The binder covers a patch of a bacterial DUF6876 domain-containing protein, made of a helix flanked by strands and loops, where aromatic and aliphatic side chains mix with acidic ones. All structures and outcomes here are computed predictions, not lab measurements.

Target sequence: MEQKEQLTPTQILNSLHGFIGSEQFYRIYPNVIITEGVKFLCDQANCFWLIDCIYSYQTIKKVAVETFQVIDLTVDLANHTGLIVVTDGNEVELMRQELEFTDFPLSQIRLYYTDSTVLLPREY

Starting binder, a 63-residue helical minibinder: RREILFELIYAVVEMFRNGEFKNIDEAVEYLKELLEEEDEEYGYDFGYLSKHSARNLIAFYLQ

This is the structural model for those sequences.
């Protein structure tokens, strides 16, 4: 068995708890930087496409003007469908996108976007 | 550099709006071909972007 380096969903979730801050930052786009914890998530869950989505949402004026954004991805793991909802810091919905298909391995993940940076909630 | 992804997405979306594809899946296949050429020529690694993820990115601009 040679398949390697990919953690199970439970192992990913457990590892995410250890990211309570970030010393290294990675620039994906001029206005989208990710933390160590987000990079770990993207590497383990193969979800750099989610960073691309967040970038694309900044072309929506209503989204772009909000200095603190909450990105919630929920996934129906059985049907491989997903929903991304972006809210401001007061739970006011800014936009949503239905994903006809995703193989994202977790049923839910929450990210923050602020100061051009995508973070895990525990890194905030 | 990575912004080339969206330059290509915008071009493909415009082609779709102009009727150059039968359906979104054809547009997605064309985007994947363009990205493979960029990988080959400039060493980008767009291989992380599955057909389904590319479809989601394109679909966002067509709604």
């Amino acid at each position: 068995m040679e398949q390697k380096e990919q953690l199970t969903p439970t192992q990913i979730l457990n590892s995410l708890h250890g990211f309570i801050g970030s010393e290294q930052f990675y620039r994906i786009y001029p206005n989208v930087i990710i933390t160590e914890g987000v990079k770990f998530l993207c590497d383990q869950a193969n979800c750099f496409w989610l960073i691309d989505c967040i970038y694309s949402y900044q072309t929506i004026k209503k989204v772009a003007v909000e200095t603190f954004q909450v990105i919630d991805l929920t996934v129906d793991l059985a049907n491989h469908t997903g929903l991304i909802v972006v809210t401001d810091g007061n739970e006011v919905e800014l936009m949503r996108q239905e994903l006809e298909f995703t193989d994202f391995p977790l049923s839910q993940i929450r990210l923050y976007y602020t100061d051009s940076t995508v973070l895990l909630p525990r890194e905030y | 550099r990575r912004e080339i992804l969206f330059e290509l997405i915008y071009a493909v979306v415009e082609m779709f709006r102009n009727g150059e594809f039968k359906n979104i899946d054809e547009a997605v296949e064309y985007l994947k071909e363009l990205l493979e050429e960029e990988d080959e020529e400039y060493g980008y690694d767009f291989g992380y972007l599955s057909k389904h993820s590319a479809r989601n990115l394109i679909a966002f601009y067509l709604q």

Each mutant is made from and compared with the parent, meaning the best design so far. Mutated residues always belong to the binder, and the residues they touch belong to the target.

## Mutant 1: positions 2 and 53

Arg2 to Phe comes with Ser53 to Val. In the first helix, Arg2 lies against the target's Ile28 and Tyr29 and forms a salt bridge with Asp52. Ser53, in the third helix, rests on Trp49.

Predicted affinity is far lower, and the model cannot place the binder reliably. Phenylalanine cannot make the salt bridge, and branched valine may fit poorly in the helix, so either could be responsible.

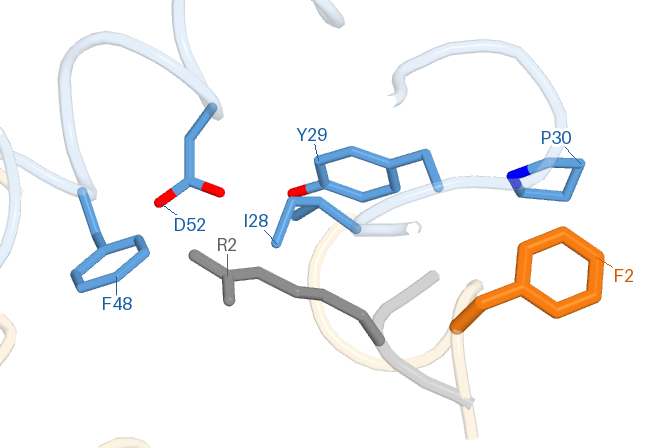
Arg2 to Phe, overlaid on the parent's pose, with the old side chain gray, the new one orange and target residues including Ile28, Tyr29 and Asp52 blue. The close-ups each come from a single predicted structure, whose polar contacts are dashed; some don't hold up in repeat predictions, and the text doesn't count them.

## Mutant 2: positions 5 and 10

Both mutations fall in the first helix: Leu5 to Met and Tyr10 to Met. Leu5 sits against the target's Asp52, while Tyr10 only grazes Thr59.

This mutant is predicted to bind much worse. Met5 still reaches Asp52, and Met10 has no lasting contact. Such small differences do not explain the drop.

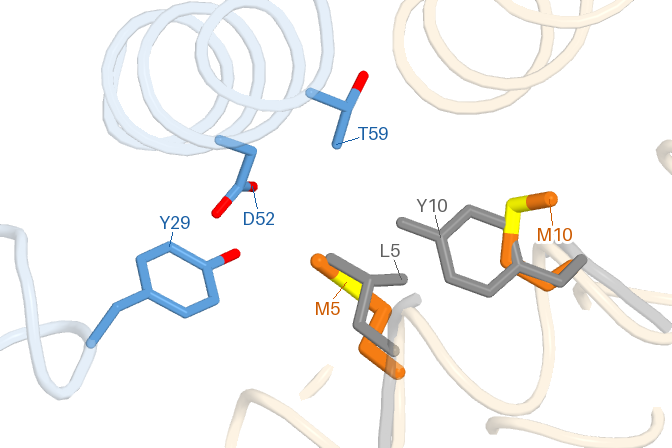
Leu5 to Met and Tyr10 to Met, with the target's Tyr29, Asp52 and Thr59.

## Mutant 3: positions 57 and 60

The third helix takes Leu57 to Gln and Phe60 to Leu. Leu57 covers the target's Asp52 and Cys53, and Phe60 spreads over Ser56, Tyr57, Ile60 and Gln97.

By the score, the result is far inferior. Gln57 trades its packing for a hydrogen bond to Ser56, and Leu60 reaches only Ser56 and Tyr57. The binder's Tyr61 gains a hydrogen bond, but its Leu5, Phe6 and Ser53 lose contacts. Polar bonds probably cannot replace the lost nonpolar packing.

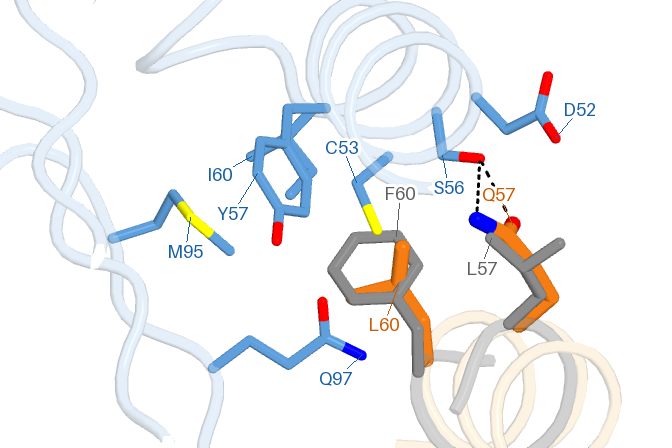
Leu57 to Gln and Phe60 to Leu, with target residues including Asp52, Cys53, Ser56 and Tyr57.

## Mutant 4: positions 3 and 10

Glu3 to Leu is paired with Tyr10 to Arg. Near the start of the first helix, Glu3 leans on the target's Pro30; Tyr10 brushes Thr59.

Predicted affinity falls sharply. Leu3 touches Tyr29 and Tyr55 as well as Pro30, while Arg10 finds no stable partner, so the contacts give little reason for the loss. Both mutants lacking Tyr10 fare badly, hinting that it matters, though neither isolates it.

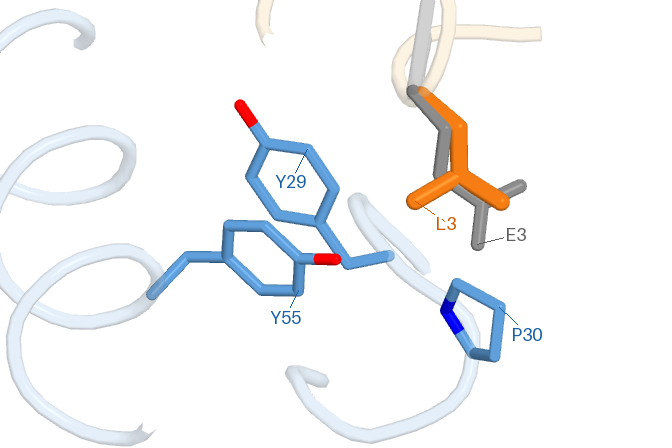
Glu3 to Leu, with the target's Tyr29, Pro30 and Tyr55.

## Mutant 5: positions 5 and 56

The mutations are Leu5 to Arg and Asn56 to Arg. Leu5 contacts the target's Asp52. Asn56, in the third helix, lies on Leu99 and makes hydrogen bonds involving the backbone at Gln97 and Phe101.

The mutant is predicted to bind far worse, with no trustworthy pose. Acidic neighbors do not guarantee room for arginine: the long side chains may crowd the interface, and Arg56 is unlikely to reproduce the short amide's bonding geometry.

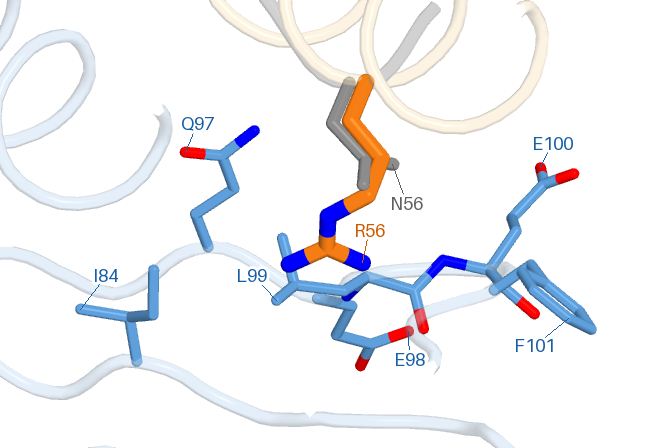
Asn56 to Arg, overlaid on the parent's pose, with target residues including Gln97, Leu99 and Phe101.

## Mutant 6: positions 2 and 61

Arg2 to Asp accompanies Tyr61 to Leu. Arg2 holds the target's Ile28, Tyr29 and Asp52, while Tyr61, at the end of the third helix, skims Ser56 and Thr59.

Predicted affinity is lower. Asp2 hardly reaches Ile28 and Tyr29, Leu61 makes no consistent contact, and the binder's Leu5 leaves Asp52. A short acid can supply neither arginine's reach nor its salt bridge, which plausibly contributes.

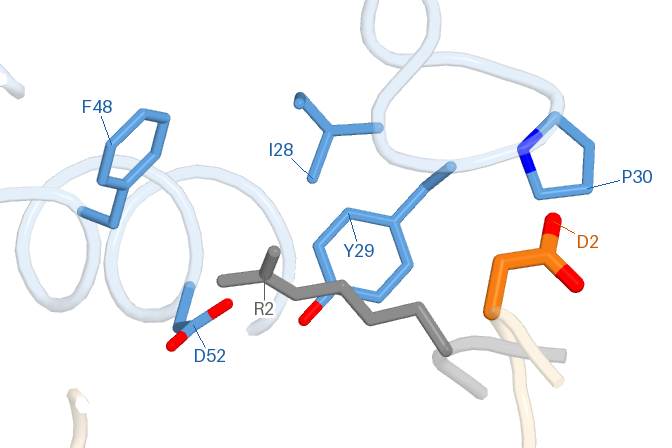
Arg2 to Asp, with target residues including Ile28, Tyr29 and Asp52.

## Mutant 7: positions 53 and 57

Ser53 to Asp and Leu57 to Met sit a turn apart in the third helix. Ser53 touches the target's Trp49, and Leu57 touches Asp52 and Cys53.

This mutant is superior by the score and becomes the parent. Asp53 stays on Trp49, and Met57 now spans Trp49 and Asp52. The binder's Leu49 also meets Trp49, its Asn56 bonds to the backbone of Glu100, and its Tyr61 bonds to Ser56, although its Phe6 and Phe60 give up some packing. Fuller coverage of the tryptophan may explain the gain, but the two mutations share the credit.

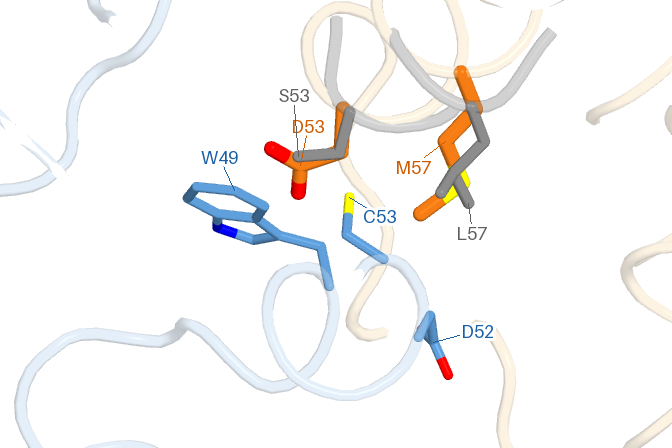
Ser53 to Asp and Leu57 to Met, with the target's Trp49, Asp52 and Cys53.

## Mutant 8: positions 60 and 61

Phe60 to His is combined with Tyr61 to Ser. In the new parent, Phe60 lies against the target's Tyr57, Met95 and Gln97, and Tyr61 hydrogen-bonds to Ser56.

Predicted affinity is about the same, so the parent stays. His60 retains only Gln97, Ser61 has no regular partner, and the binder's Arg2 loses a hydrogen bond to Tyr29. The contacts do not show why these losses are tolerated; perhaps keeping a flat ring at position 60 helps.

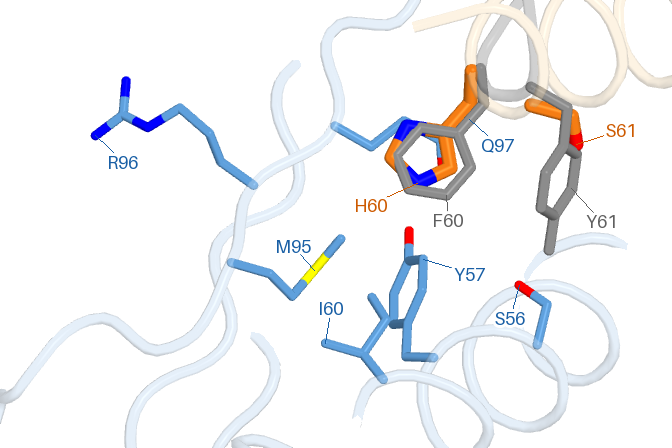
Phe60 to His and Tyr61 to Ser, with target residues including Ser56, Tyr57, Met95 and Gln97.

## Mutant 9: positions 2 and 50

Arg2 to Pro comes with Ser50 to Lys. Arg2 engages the target's Ile28, Tyr29 and Asp52. Ser50, in the loop before the third helix, has no lasting contact.

By the score, mutant and parent are roughly level, and neither mutation is kept. Pro2 touches only Tyr29, while Lys50 forms a salt bridge with Asp103. The binder's His52 hydrogen-bonds to Asp103 too, but its Asp53 sits near that like charge and its Leu49 leaves Trp49. The new salt bridge may offset the lost one.

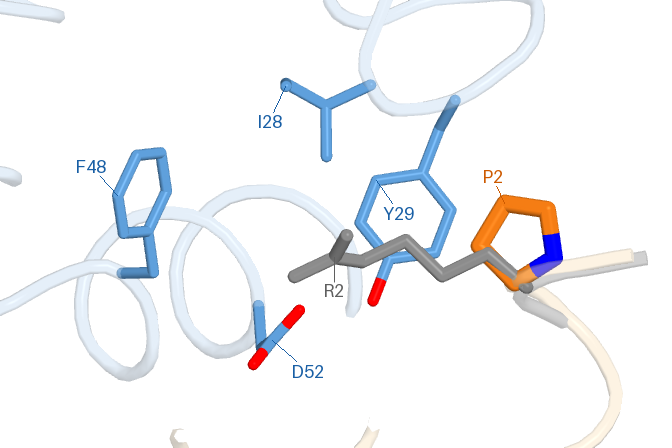
Arg2 to Pro, with the target's Ile28, Tyr29, Phe48 and Asp52.

## Mutant 10: positions 2 and 18

Here Arg2 to Pro is joined by Asn18 to Arg. Arg2 has its packing and its salt bridge to the target's Asp52; Asn18, later in the first helix, has no steady partner.

The pair is predicted to bind much worse. Pro2 only brushes Tyr29, and Arg18 makes no stable contact. Nothing replaces the contacts of Arg2 this time, which is the likely problem.

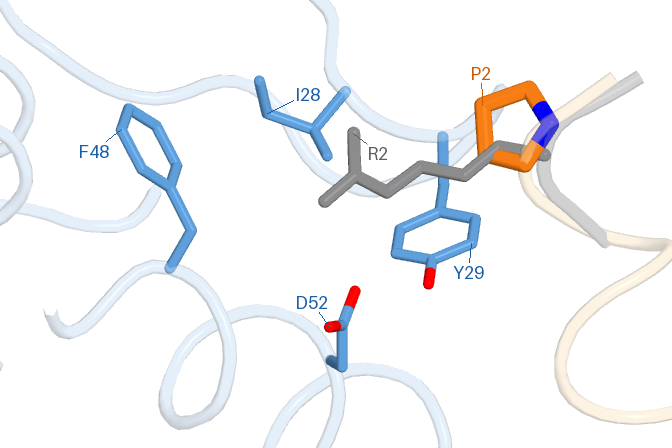
Arg2 to Pro, beside the target's Ile28, Tyr29, Phe48 and Asp52.

## Mutant 11: positions 2 and 59

Arg2 to Pro now appears with Ala59 to Val. Arg2 bridges the target's Ile28, Tyr29 and Asp52, whereas Ala59, in the third helix, touches nothing consistently.

Predicted affinity drops a long way. Pro2 makes marginal contact with Tyr29, and Val59 with Glu100. Losing the arginine is again the main suspect, though valine could contribute.

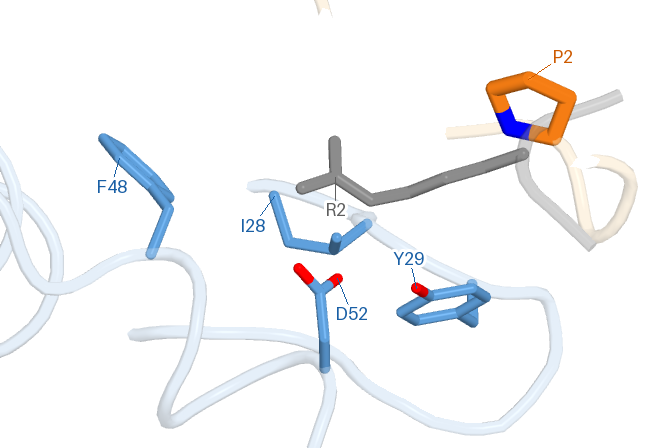
Arg2 to Pro, near the target's Ile28, Tyr29, Phe48 and Asp52.

## Mutant 12: positions 5 and 48

The mutations are Leu5 to Met and Tyr48 to His. Leu5 rests on the target's Asp52. From the binder's loop, Tyr48 lies against Phe48 and Asp52 and hydrogen-bonds to the latter.

The mutant is far inferior by the score. Met5 keeps its contact, but His48 merely grazes Asn46. The binder's Leu49 and Tyr61 lose contacts, while its Phe6 regains Tyr29. Histidine is probably too short to stand in for tyrosine, though Met5 also features in an earlier large drop.

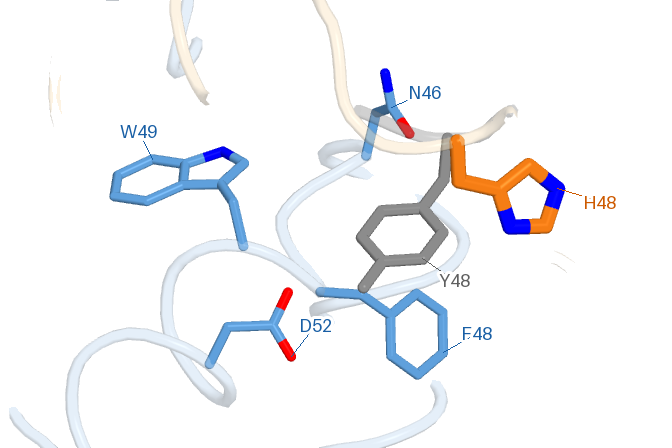
Tyr48 to His, with the target's Asn46, Phe48, Trp49 and Asp52.

## Mutant 13: positions 40 and 59

Glu40 to Arg, in the second helix, is paired with Ala59 to Val. Neither original residue has a lasting contact with the target.

Predicted affinity is essentially unchanged, and the parent stays. Arg40 remains out of the interface, and Val59 just skims Glu100. Since valine is tolerated here, the drop in mutant 11 more likely comes from Pro2.

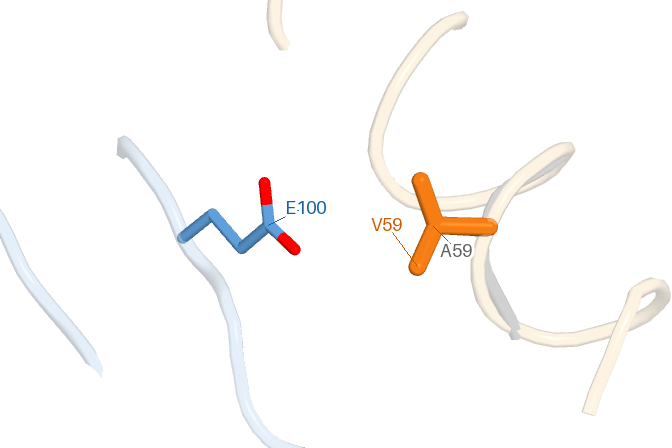
Ala59 to Val, with the target's Glu100.

## Mutant 14: positions 3 and 60

Glu3 to Leu accompanies Phe60 to Met. Glu3 lies on the target's Tyr29 and Pro30, and Phe60 on Tyr57, Met95 and Gln97.

This combination is predicted to bind far worse. Leu3 touches Tyr29 and Tyr55, and Met60 touches Ser56, Tyr57, Ile60 and Gln97. The binder's Phe6 regains Tyr29, but its Arg2 and Tyr61 lose hydrogen bonds. A flexible chain may replace a ring poorly, as leucine may have in mutant 3, but Leu3 also recurs from mutant 4.

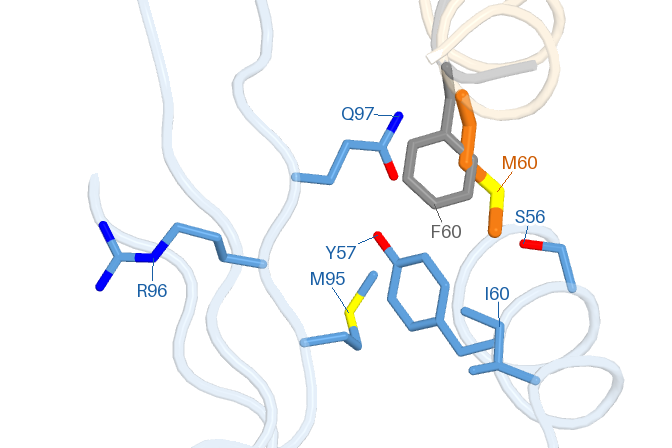
Phe60 to Met, with target residues including Ser56, Tyr57, Ile60 and Gln97.

## Mutant 15: positions 55 and 61

The third helix takes Arg55 to Asn and Tyr61 to Gln. Arg55 forms a salt bridge with the target's Glu100, and Tyr61 bonds to Ser56.

Predicted affinity is much lower, and the binder's placement becomes uncertain. Because mutant 8 tolerates losing Tyr61, the missing salt bridge is the likelier cause.

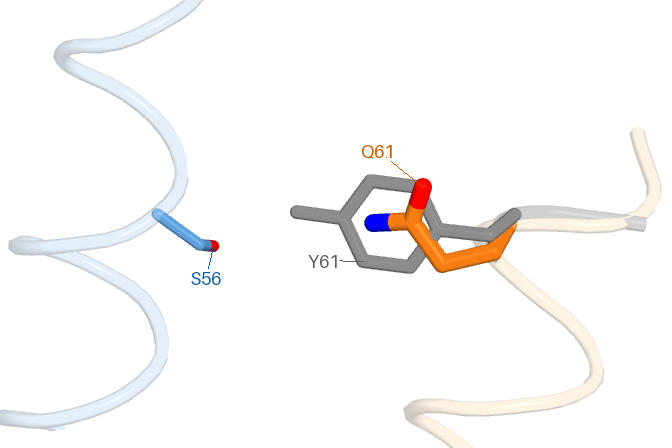
Tyr61 to Gln, overlaid on the parent's pose, with the target's Ser56.

## Mutant 16: positions 50 and 61

Ser50 to Lys comes with Tyr61 to His. Ser50 has no regular partner, while Tyr61 hydrogen-bonds to the target's Ser56.

Predicted affinity is higher, and both mutations are kept. Lys50 again pairs with Asp103, and His61 only brushes Ser56. The binder's Leu49 leaves Trp49, and its Asp53 lies near Asp103. Adding this salt bridge while keeping Arg2 probably explains the gain, though His61 is never tested alone.

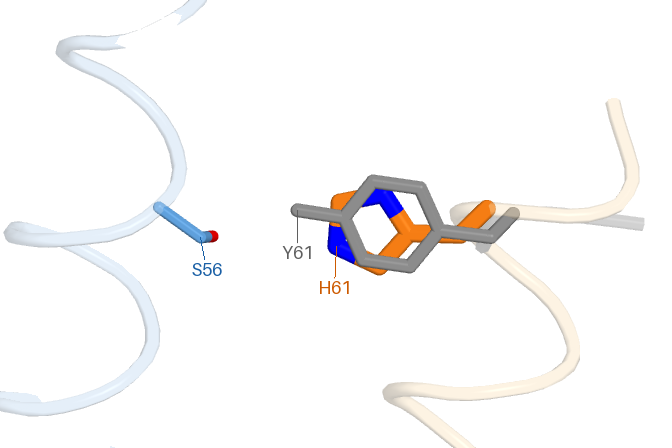
Tyr61 to His, with the target's Ser56.

## The resulting design

Mutant 16 is the best overall, carrying Ser50 to Lys, Ser53 to Asp, Leu57 to Met and Tyr61 to His. It is predicted to bind far better than the starting design, with a confidently modelled interface.

Final sequence: RREILFELIYAVVEMFRNGEFKNIDEAVEYLKELLEEEDEEYGYDFGYLKKHDARNMIAFHLQ

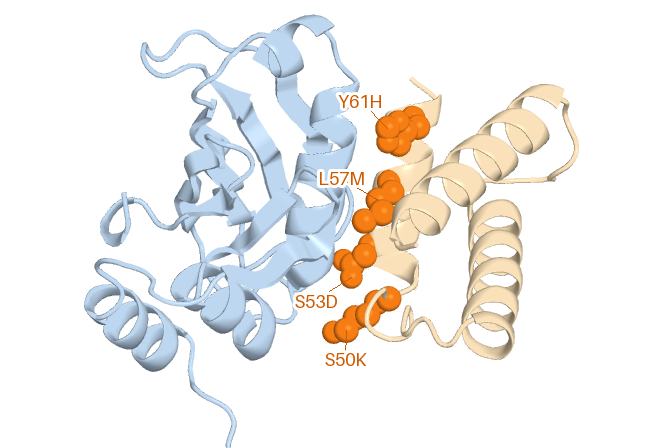
The whole final complex, with the target pale blue, the binder pale orange and side chains that differ from the start as orange spheres.

## What this target wants

The predictions favor long, positive side chains facing the target's acids: the binder's Arg2 for Asp52, Lys50 for Asp103 and Arg55 for Glu100. They also favor a tyrosine at binder position 48 that reaches Asp52, and a compact amide at 56 that bonds to the target's backbone.

For packing, the favored binder has Met57 and Asp53 against the target's Trp49, and a ring at position 60 near Tyr57, Met95 and Gln97. Its Leu5, Phe6 and His52, the last of these on the target's Phe101, complete the surface. Positions 40, 59 and 61 look more permissive.

The predictions argue against removing a salt bridge without a replacement, shortening Tyr48, putting arginine at positions 5 and 56, or swapping the ring at 60 for an aliphatic chain. Leucine at 3, methionine at 5 and replacements of Tyr10 also appear only in mutants predicted to bind far worse. Since every mutant carries paired changes, these single-position preferences remain inferences.